A binder for this metallo-beta-lactamase domain-containing protein has to cover hydrophobic patches that lie among arginines, lysines and acidic residues, across helices, a strand and several loops. Burying nonpolar surface is generally favorable, but stripping water from the neighboring charges has a cost. All structures and binding effects described here come from computation, with no experimental measurement.

Target sequence: MTALGDLIDIDDGTVLVLGRELDLAHDQPDVANALVHRAGETLVVVDTGVTAAFRAALRTAADRVGPWSRALVLTTHGHPDHVGNNDLADELGVPVEHYVPARDLDQMRDPESYWVRSFERIAWAAPLPAPALAAKVVSLFEPMRPFAATTRTYEELPLELIRIGSLRFTGWTFADGAVRVLRSQGHCAGHVIVHLGDCGVLHLSDEGNGACGAMYDADQVKIQTVLGAVARLFEEGEASILTDGHTFALRRGAEAVSHLDGLLEQATALQAAALGLTGGNGRVRPSAFTGRYAQAVADGGVGGANPNPMFTAMMALNELGELGLRPEPGDDADTPWSRPALRQEGSP

Starting minibinder, 91 residues: GYKVDFPLMFKLRASLPQYDYELDYLYNKLKRIKKIKEAGAKKQKIKYLLKEFFDELKEFLKDDPENLKKAEDVEEEVFKTINESGLDDDN

A model of the two together, with the target as the first chain:
Amino acid sequence: MTALGDLIDIDDGTVLVLGRELDLAHDQPDVANALVHRAGETLVVVDTGVTAAFRAALRTAADRVGPWSRALVLTTHGHPDHVGNNDLADELGVPVEHYVPARDLDQMRDPESYWVRSFERIAWAAPLPAPALAAKVVSLFEPMRPFAATTRTYEELPLELIRIGSLRFTGWTFADGAVRVLRSQGHCAGHVIVHLGDCGVLHLSDEGNGACGAMYDADQVKIQTVLGAVARLFEEGEASILTDGHTFALRRGAEAVSHLDGLLEQATALQAAALGLTGGNGRVRPSAFTGRYAQAVADGGVGGANPNPMFTAMMALNELGELGLRPEPGDDADTPWSRPALRQEGSP
Amino acid sequence: GYKVDFPLMFKLRASLPQYDYELDYLYNKLKRIKKIKEAGAKKQKIKYLLKEFFDELKEFLKDDPENLKKAEDVEEEVFKTINESGLDDDN
Repeated sequence: MTALGDLIDIDDGTVLVLGRELDLAHDQPDVANALVHRAGETLVVVDTGVTAAFRAALRTAADRVGPWSRALVLTTHGHPDHVGNNDLADELGVPVEHYVPARDLDQMRDPESYWVRSFERIAWAAPLPAPALAAKVVSLFEPMRPFAATTRTYEELPLELIRIGSLRFTGWTFADGAVRVLRSQGHCAGHVIVHLGDCGVLHLSDEGNGACGAMYDADQVKIQTVLGAVARLFEEGEASILTDGHTFALRRGAEAVSHLDGLLEQATALQAAALGLTGGNGRVRPSAFTGRYAQAVADGGVGGANPNPMFTAMMALNELGELGLRPEPGDDADTPWSRPALRQEGSP
Repeated sequence: GYKVDFPLMFKLRASLPQYDYELDYLYNKLKRIKKIKEAGAKKQKIKYLLKEFFDELKEFLKDDPENLKKAEDVEEEVFKTINESGLDDDN
């Protein structure tokens, strides 16, 4: 059994700091894992979770991997369970850089608006109006401190083409190439993954949720693509340890590959099911599609399937959008979706 | 693995071999589009997808004039091919 802030030593200079699952019964937010790594004289912190308890665990991990004389704080994406302690950068007592993805800045500055838009898309599945749900999400993660004095975007740096094994990613390198931040942009628009070359860690953050992490601004195909690429890096020996935002353990070698293959099989099966569920004319109501899609997720057999019907609805709409379906005009939250080219013109 | 989806992806991989991750993404999207039964919808979605791909690639290459020019030439030829022939890659 693991607890919030437990530390898993990967090696002498690298620690996984464990988050926790959402516990609404006790008003406790989910908290994403973070990595704490020393590259030469540089402390590297990948994500900062949320809560004071997690902030304290980050400090303990930073001390454990010492000594260091400068710091680099890397944000993988802008969701509140990853960014809540980013102002820790102001407290490290050394020169520090903090980078966030530019495409996630708006949600970091105004998370309530981000969640309103997310919940409006699935209003037919929601027990409360979108503003009320968004306020509840924001309140659950308070206090959330997503910025430090030195916060910049990765995109202020020149984008690089980074070769790892047989693959080339776009992204940014730090610490003389020891730390590689790779654009994945699947789970949300700005998402990056992190490769720690010296210790063989590939940190997926929330790309590790697979198809179950496809939310409001997700791209299911980018999720599939990054998971395939990471599996290949493991097969080529460029990574040996897999971590992510919400698995509270390490996966090594063949176990990591098996897990990635399972996520890919799930994604492929769900894409095939989504195509079949749209019917012959490609017209469905989101609520009816989501019910059948939820069954396909449950039948996929991969751990991490999302039991929350609101998130399943978001996943389902993402799949419909990928198939080219769009909501028909109207104010009904459950208006049918169809491909624009198949719509009947002139209907009332 | 080697994934062939015709002949558009062959041309792109031959012309832009250093962007294999982005081309894998494009390939995965094209596979989904090919299952759409209406040919008009396929053609428009493929053209939009390629425009997005090339717009992002050109932005990445904005400070690399030689490779930017190459990407622009590939883009022009790809769209000429699509506009002059069908998009049915099923054969």

Each variant is compared with the parent sequence, the best design up to that point. Substitutions are always in the binder.

## Variant 1: K45L

With K45L, in helix 3, the modelled interface deteriorates. The lysine sits near the like charge of target R326, whereas leucine rests against target G324 and R339. The binder also shifts, and its loop at positions 18–20 loses contacts with target L161 and L167, which may outweigh any relief from repulsion.

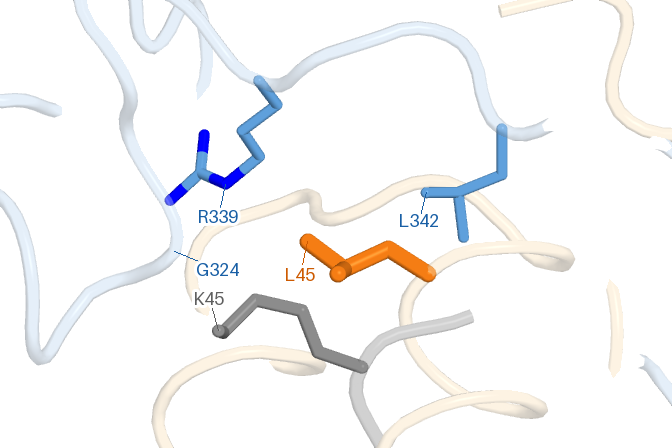
K45L by target G324, R339 and L342, with the old side chain gray, the new one orange and the target blue. In every panel, a dashed line is a polar contact in that particular model; the text goes by what most predictions agree on, which may be fewer bonds.

## Variant 2: D20H

The loop substitution D20H makes the modelled interface deteriorate sharply. Aspartate touches target L167 and hydrogen-bonds to the backbone of target R168. The variant cannot be placed reliably, so a need for a small, acidic residue here is only an inference.

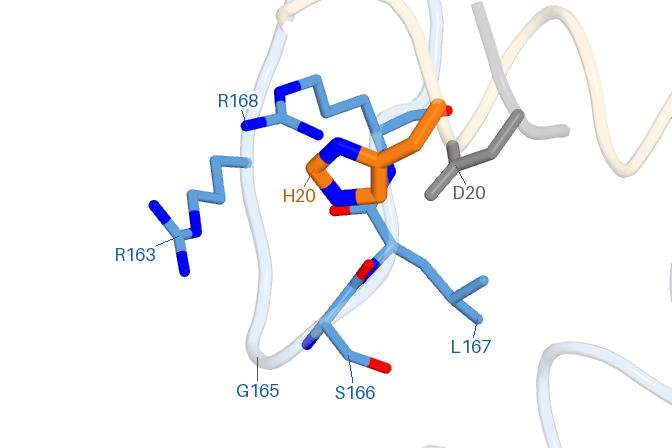
D20H overlaid on the parent pose, near target S166, L167 and R168.

## Variant 3: R32H

R32H, in helix 2, also brings a large deterioration. Arginine lies against target Q271 and E322 and forms a salt bridge with target E319. A short, polar ring may fit this surface poorly, though there is no dependable pose to confirm that.

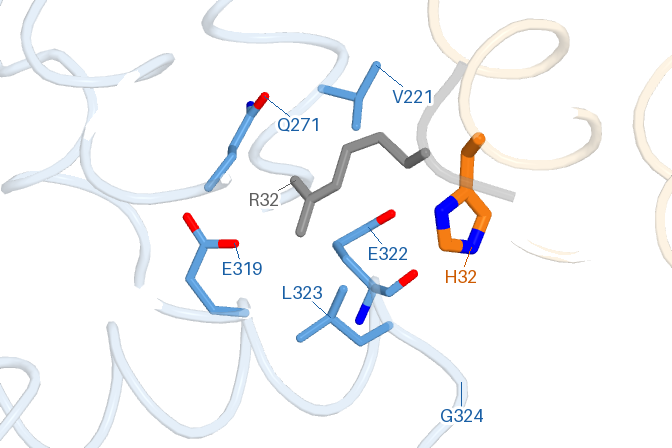
R32H overlaid on the parent pose, near target Q271, E319 and E322.

## Variant 4: K45E

With K45E, the modelled interface improves greatly. A like-charge encounter with target R326 gives way to a salt bridge with target R339. The binder repositions, trading earlier loop contacts for P17 against target R168 and Y19 against target S166 and L167. Leucine also removes the positive charge, so the gain probably involves a flexible polar side chain and the new pose. This becomes the parent sequence.

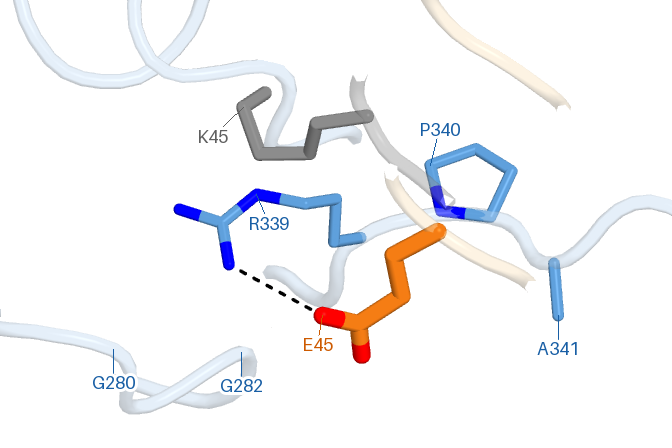
K45E near target R339, P340 and A341, with the old binder overlaid on the new pose.

## Variant 5: E45Y

The modelled interface deteriorates severely with E45Y. Tyrosine hydrogen-bonds to target R339 and the backbone of target L323, but the salt bridge goes, as does binder Y25's packing against target D219. Despite further new bonds to target N281, a bulky ring seems a poor fit here.

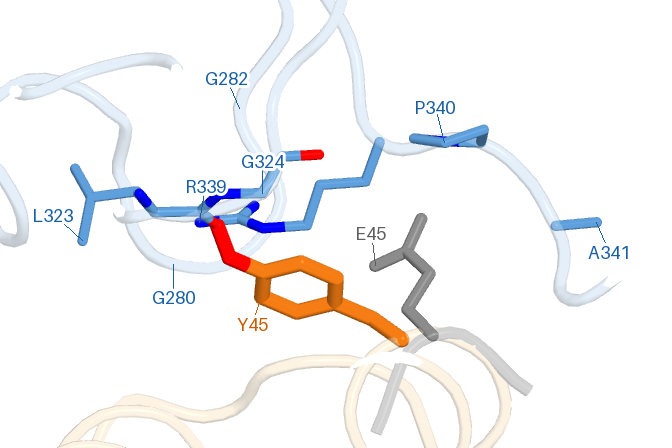
E45Y among target L323, G324 and R339.

## Variant 6: P17Q

P17Q causes the modelled interface to deteriorate. Proline leans on target R168, while glutamine finds no lasting partner. The loop rearranges, and binder Y19 loses its backbone hydrogen bond to target R168, suggesting that proline's rigidity helps hold it in register.

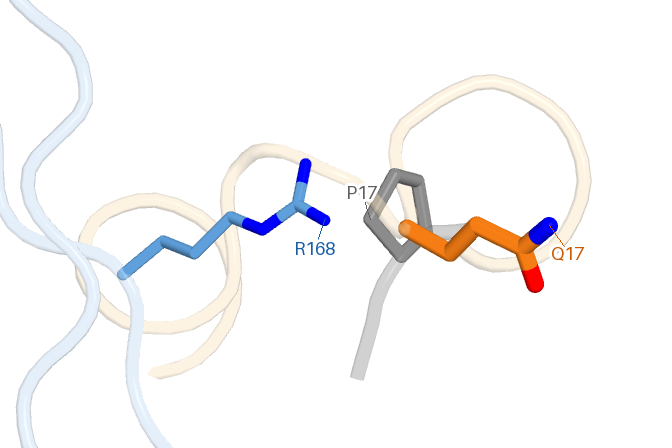
P17Q beside target R168.

## Variant 7: Y19W, Y21H, Y48F

Together, Y19W, Y21H and Y48F leave the modelled interface about the same. Positions 19 and 21 lose their side-chain hydrogen bonds but retain backbone bonds to target R168 and most of their packing. In helix 3, F48 still covers target P340, A341 and L342. These hydroxyls appear dispensable, and the parent sequence stays.

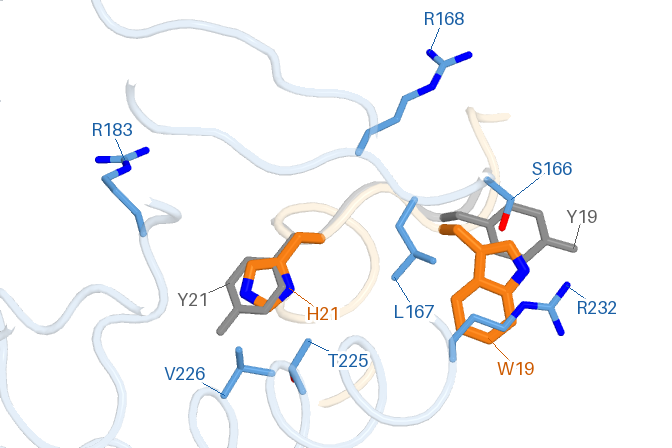
Y21H and Y19W near target L167, R168, T225 and R232.

## Variant 8: Y19S, Y25M, K35V

The modelled interface deteriorates under Y19S, Y25M and K35V. Serine keeps the hydrogen bonds at position 19 but covers less surface. Methionine, in helix 2, loses tyrosine's contacts with target D219 and V221, while position 35 only grazes target L275 either way. Losing the ring at 25 is a plausible cause, but it is not isolated.

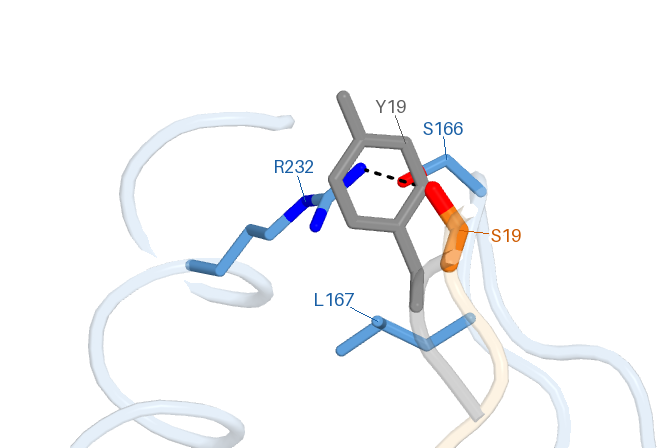
Y19S near target S166, L167 and R232.

## Variant 9: Y21L

Y21L makes little difference to the modelled interface. Leucine at this helix 2 position retains contact with target F169, T225 and V226 while giving up hydrogen bonds to the backbone of target S184 and K222. Hydrophobic filling seems to be the main requirement.

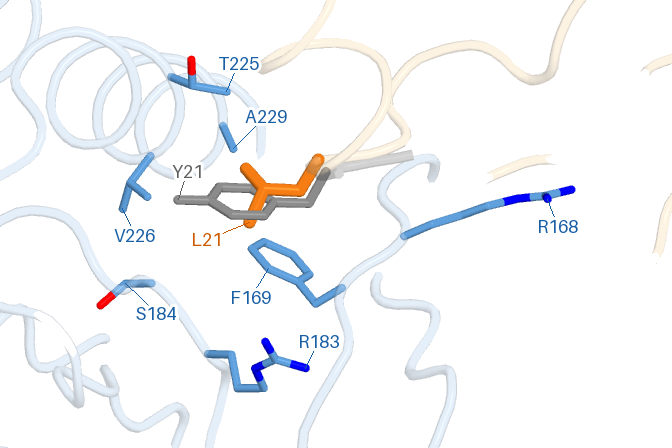
Y21L among target F169, S184, T225 and V226.

## Variant 10: D20Y, K29I, A39H

Combining D20Y, K29I and A39H makes the modelled interface deteriorate. Tyrosine replaces a salt bridge to target R168 with a hydrogen bond and packing. In helix 2, isoleucine scarcely reaches target V221, which lysine contacts, and histidine preserves alanine's contacts. The lost charge pair may matter, although the three effects cannot be separated.

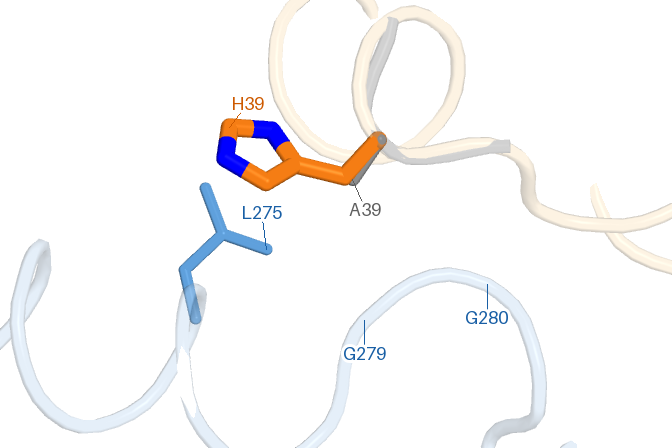
A39H beside target L275, G279 and G280.

## Variant 11: Y19G, R32L, E76A

With Y19G, R32L and E76A, the modelled interface improves. Glycine sheds all side-chain contacts but keeps the backbone bond to target R168. Leucine gives up the salt bridge to target E319, stays against target Q271 and E322, and adds target L323. Position 76, in helix 4, has no persistent contact before or after.

Elsewhere, binder E22 pairs with target K222, and binder Y21 gains packing with target K222 and A229. Added hydrophobic contact and a more pliable loop could both contribute. All three substitutions enter the parent sequence.

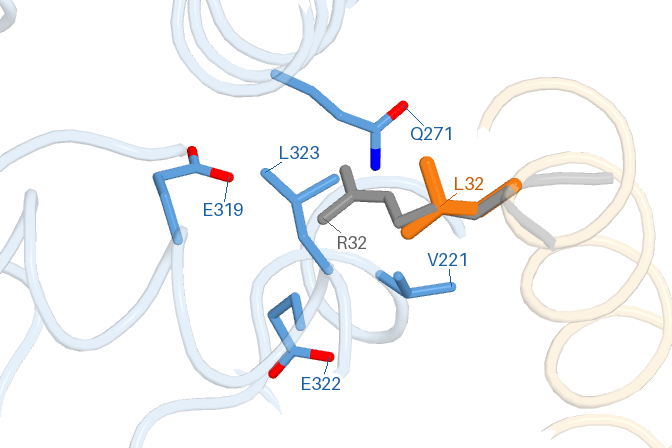
R32L among target Q271, E319, E322 and L323.

## Variant 12: Y21F, Q44N, E45Q

The modelled interface holds steady with Y21F, Q44N and E45Q. Phenylalanine preserves the ring's packing, asparagine adds a hydrogen bond to target Q344, and glutamine touches target R339 and A341. Binder E45 already lacks its salt bridge in this parent sequence, so the negative charge may be optional here.

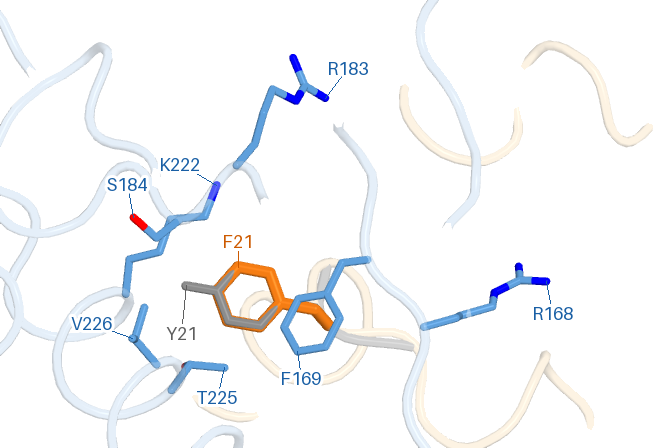
Y21F among target F169, S184, K222 and V226.

## Variant 13: Q44E

Q44E, in helix 3, produces no appreciable change. Both residues touch target A341 and make a backbone hydrogen bond with target L342, an interaction that needs no particular side-chain charge.

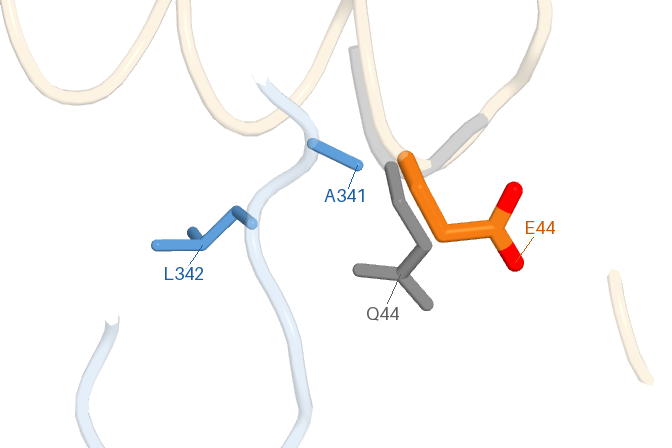
Q44E beside target A341 and L342.

## Variant 14: A39Y

After A39Y, the modelled interface is much as before. The backbone bond to target G280 persists, and the ring adds contact with target L275 and G276. The contacts do not explain why the extra coverage brings no gain.

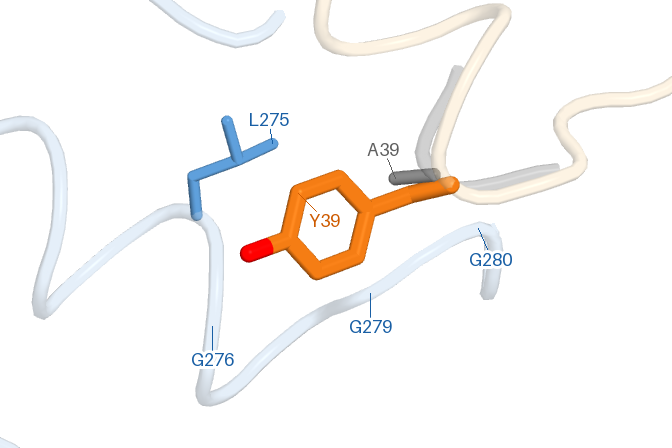
A39Y near target L275, G276, G279 and G280.

## Variant 15: E22Q, K47Y, F79V

E22Q, K47Y and F79V leave the modelled interface level with the parent's. Glutamine loses the salt bridge to target K222, tyrosine keeps contact with target L342 and adds target Q344, and valine drops a marginal touch on target L342. These changes may be minor, or may cancel.

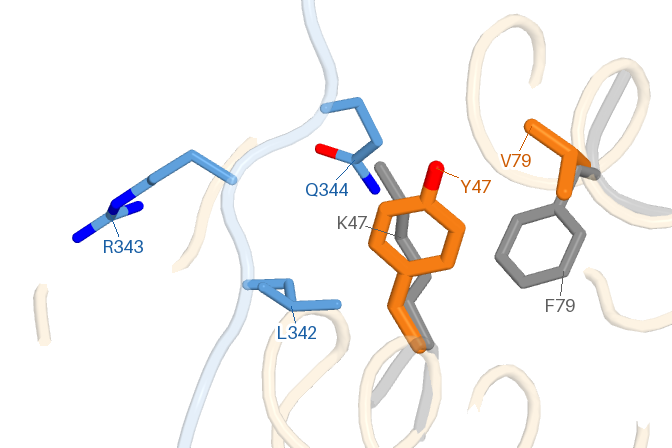
K47Y and F79V near target L342, R343 and Q344.

## Variant 16: I36M

The modelled interface is essentially unchanged by I36M. Either hydrophobic side chain reaches from helix 2 to target L323, so its exact shape seems unimportant.

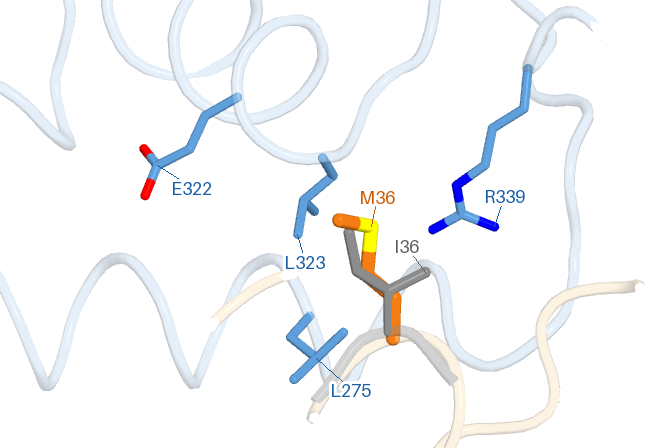
I36M near target L275, E322 and L323.

## Variant 17: Y25F

With Y25F, the modelled interface neither improves nor deteriorates. The hydrogen bond to target D219 disappears, but the ring still lies across target D219, V221, K222 and T225, suggesting that it matters more than the hydroxyl.

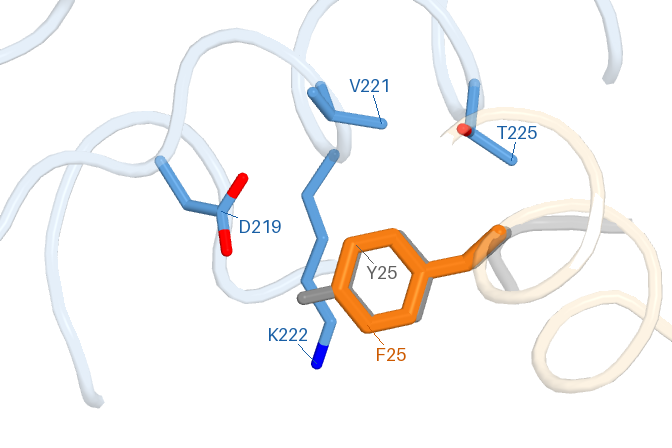
Y25F against target D219, V221, K222 and T225.

## What the predictions favor

Variant 11 is the best overall. It carries Y19G, R32L, K45E and E76A, and its modelled interface is far better than the starting one.

Final sequence: GYKVDFPLMFKLRASLPQGDYELDYLYNKLKLIKKIKEAGAKKQEIKYLLKEFFDELKEFLKDDPENLKKAEDVEAEVFKTINESGLDDDN

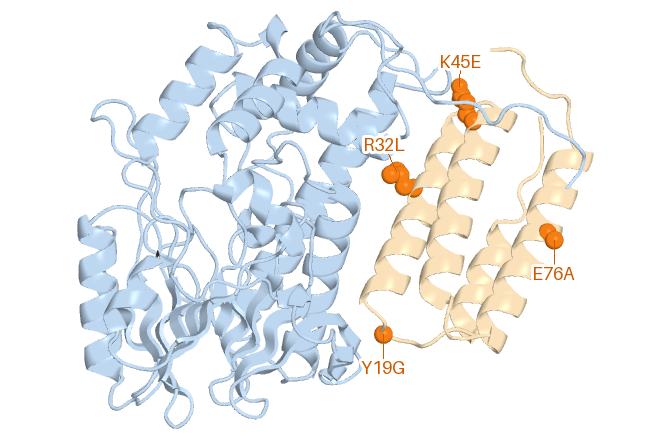
The final complex, with the target pale blue, the binder pale orange and side chains that differ from the start as orange spheres.

The predictions favor a largely hydrophobic face on binder helix 2. That means a ring or leucine at 21 against target F169, T225 and V226, probably an aromatic residue at 25, and nonpolar side chains at 32 and 36 by target L323, although leucine at 32 is never tested alone.

In the binder's loop, they favor P17 and D20 beside target R168. Binder positions 19, 39 and 44 make backbone hydrogen bonds and accept varied side chains. At 45, they favor glutamate near target R339, with glutamine apparently tolerated.

The choices to avoid are lysine, leucine or tyrosine at 45, histidine at 20 or 32, and glutamine at 17. Extra side-chain hydrogen bonds alone are a poor guide to predicted binding at this site.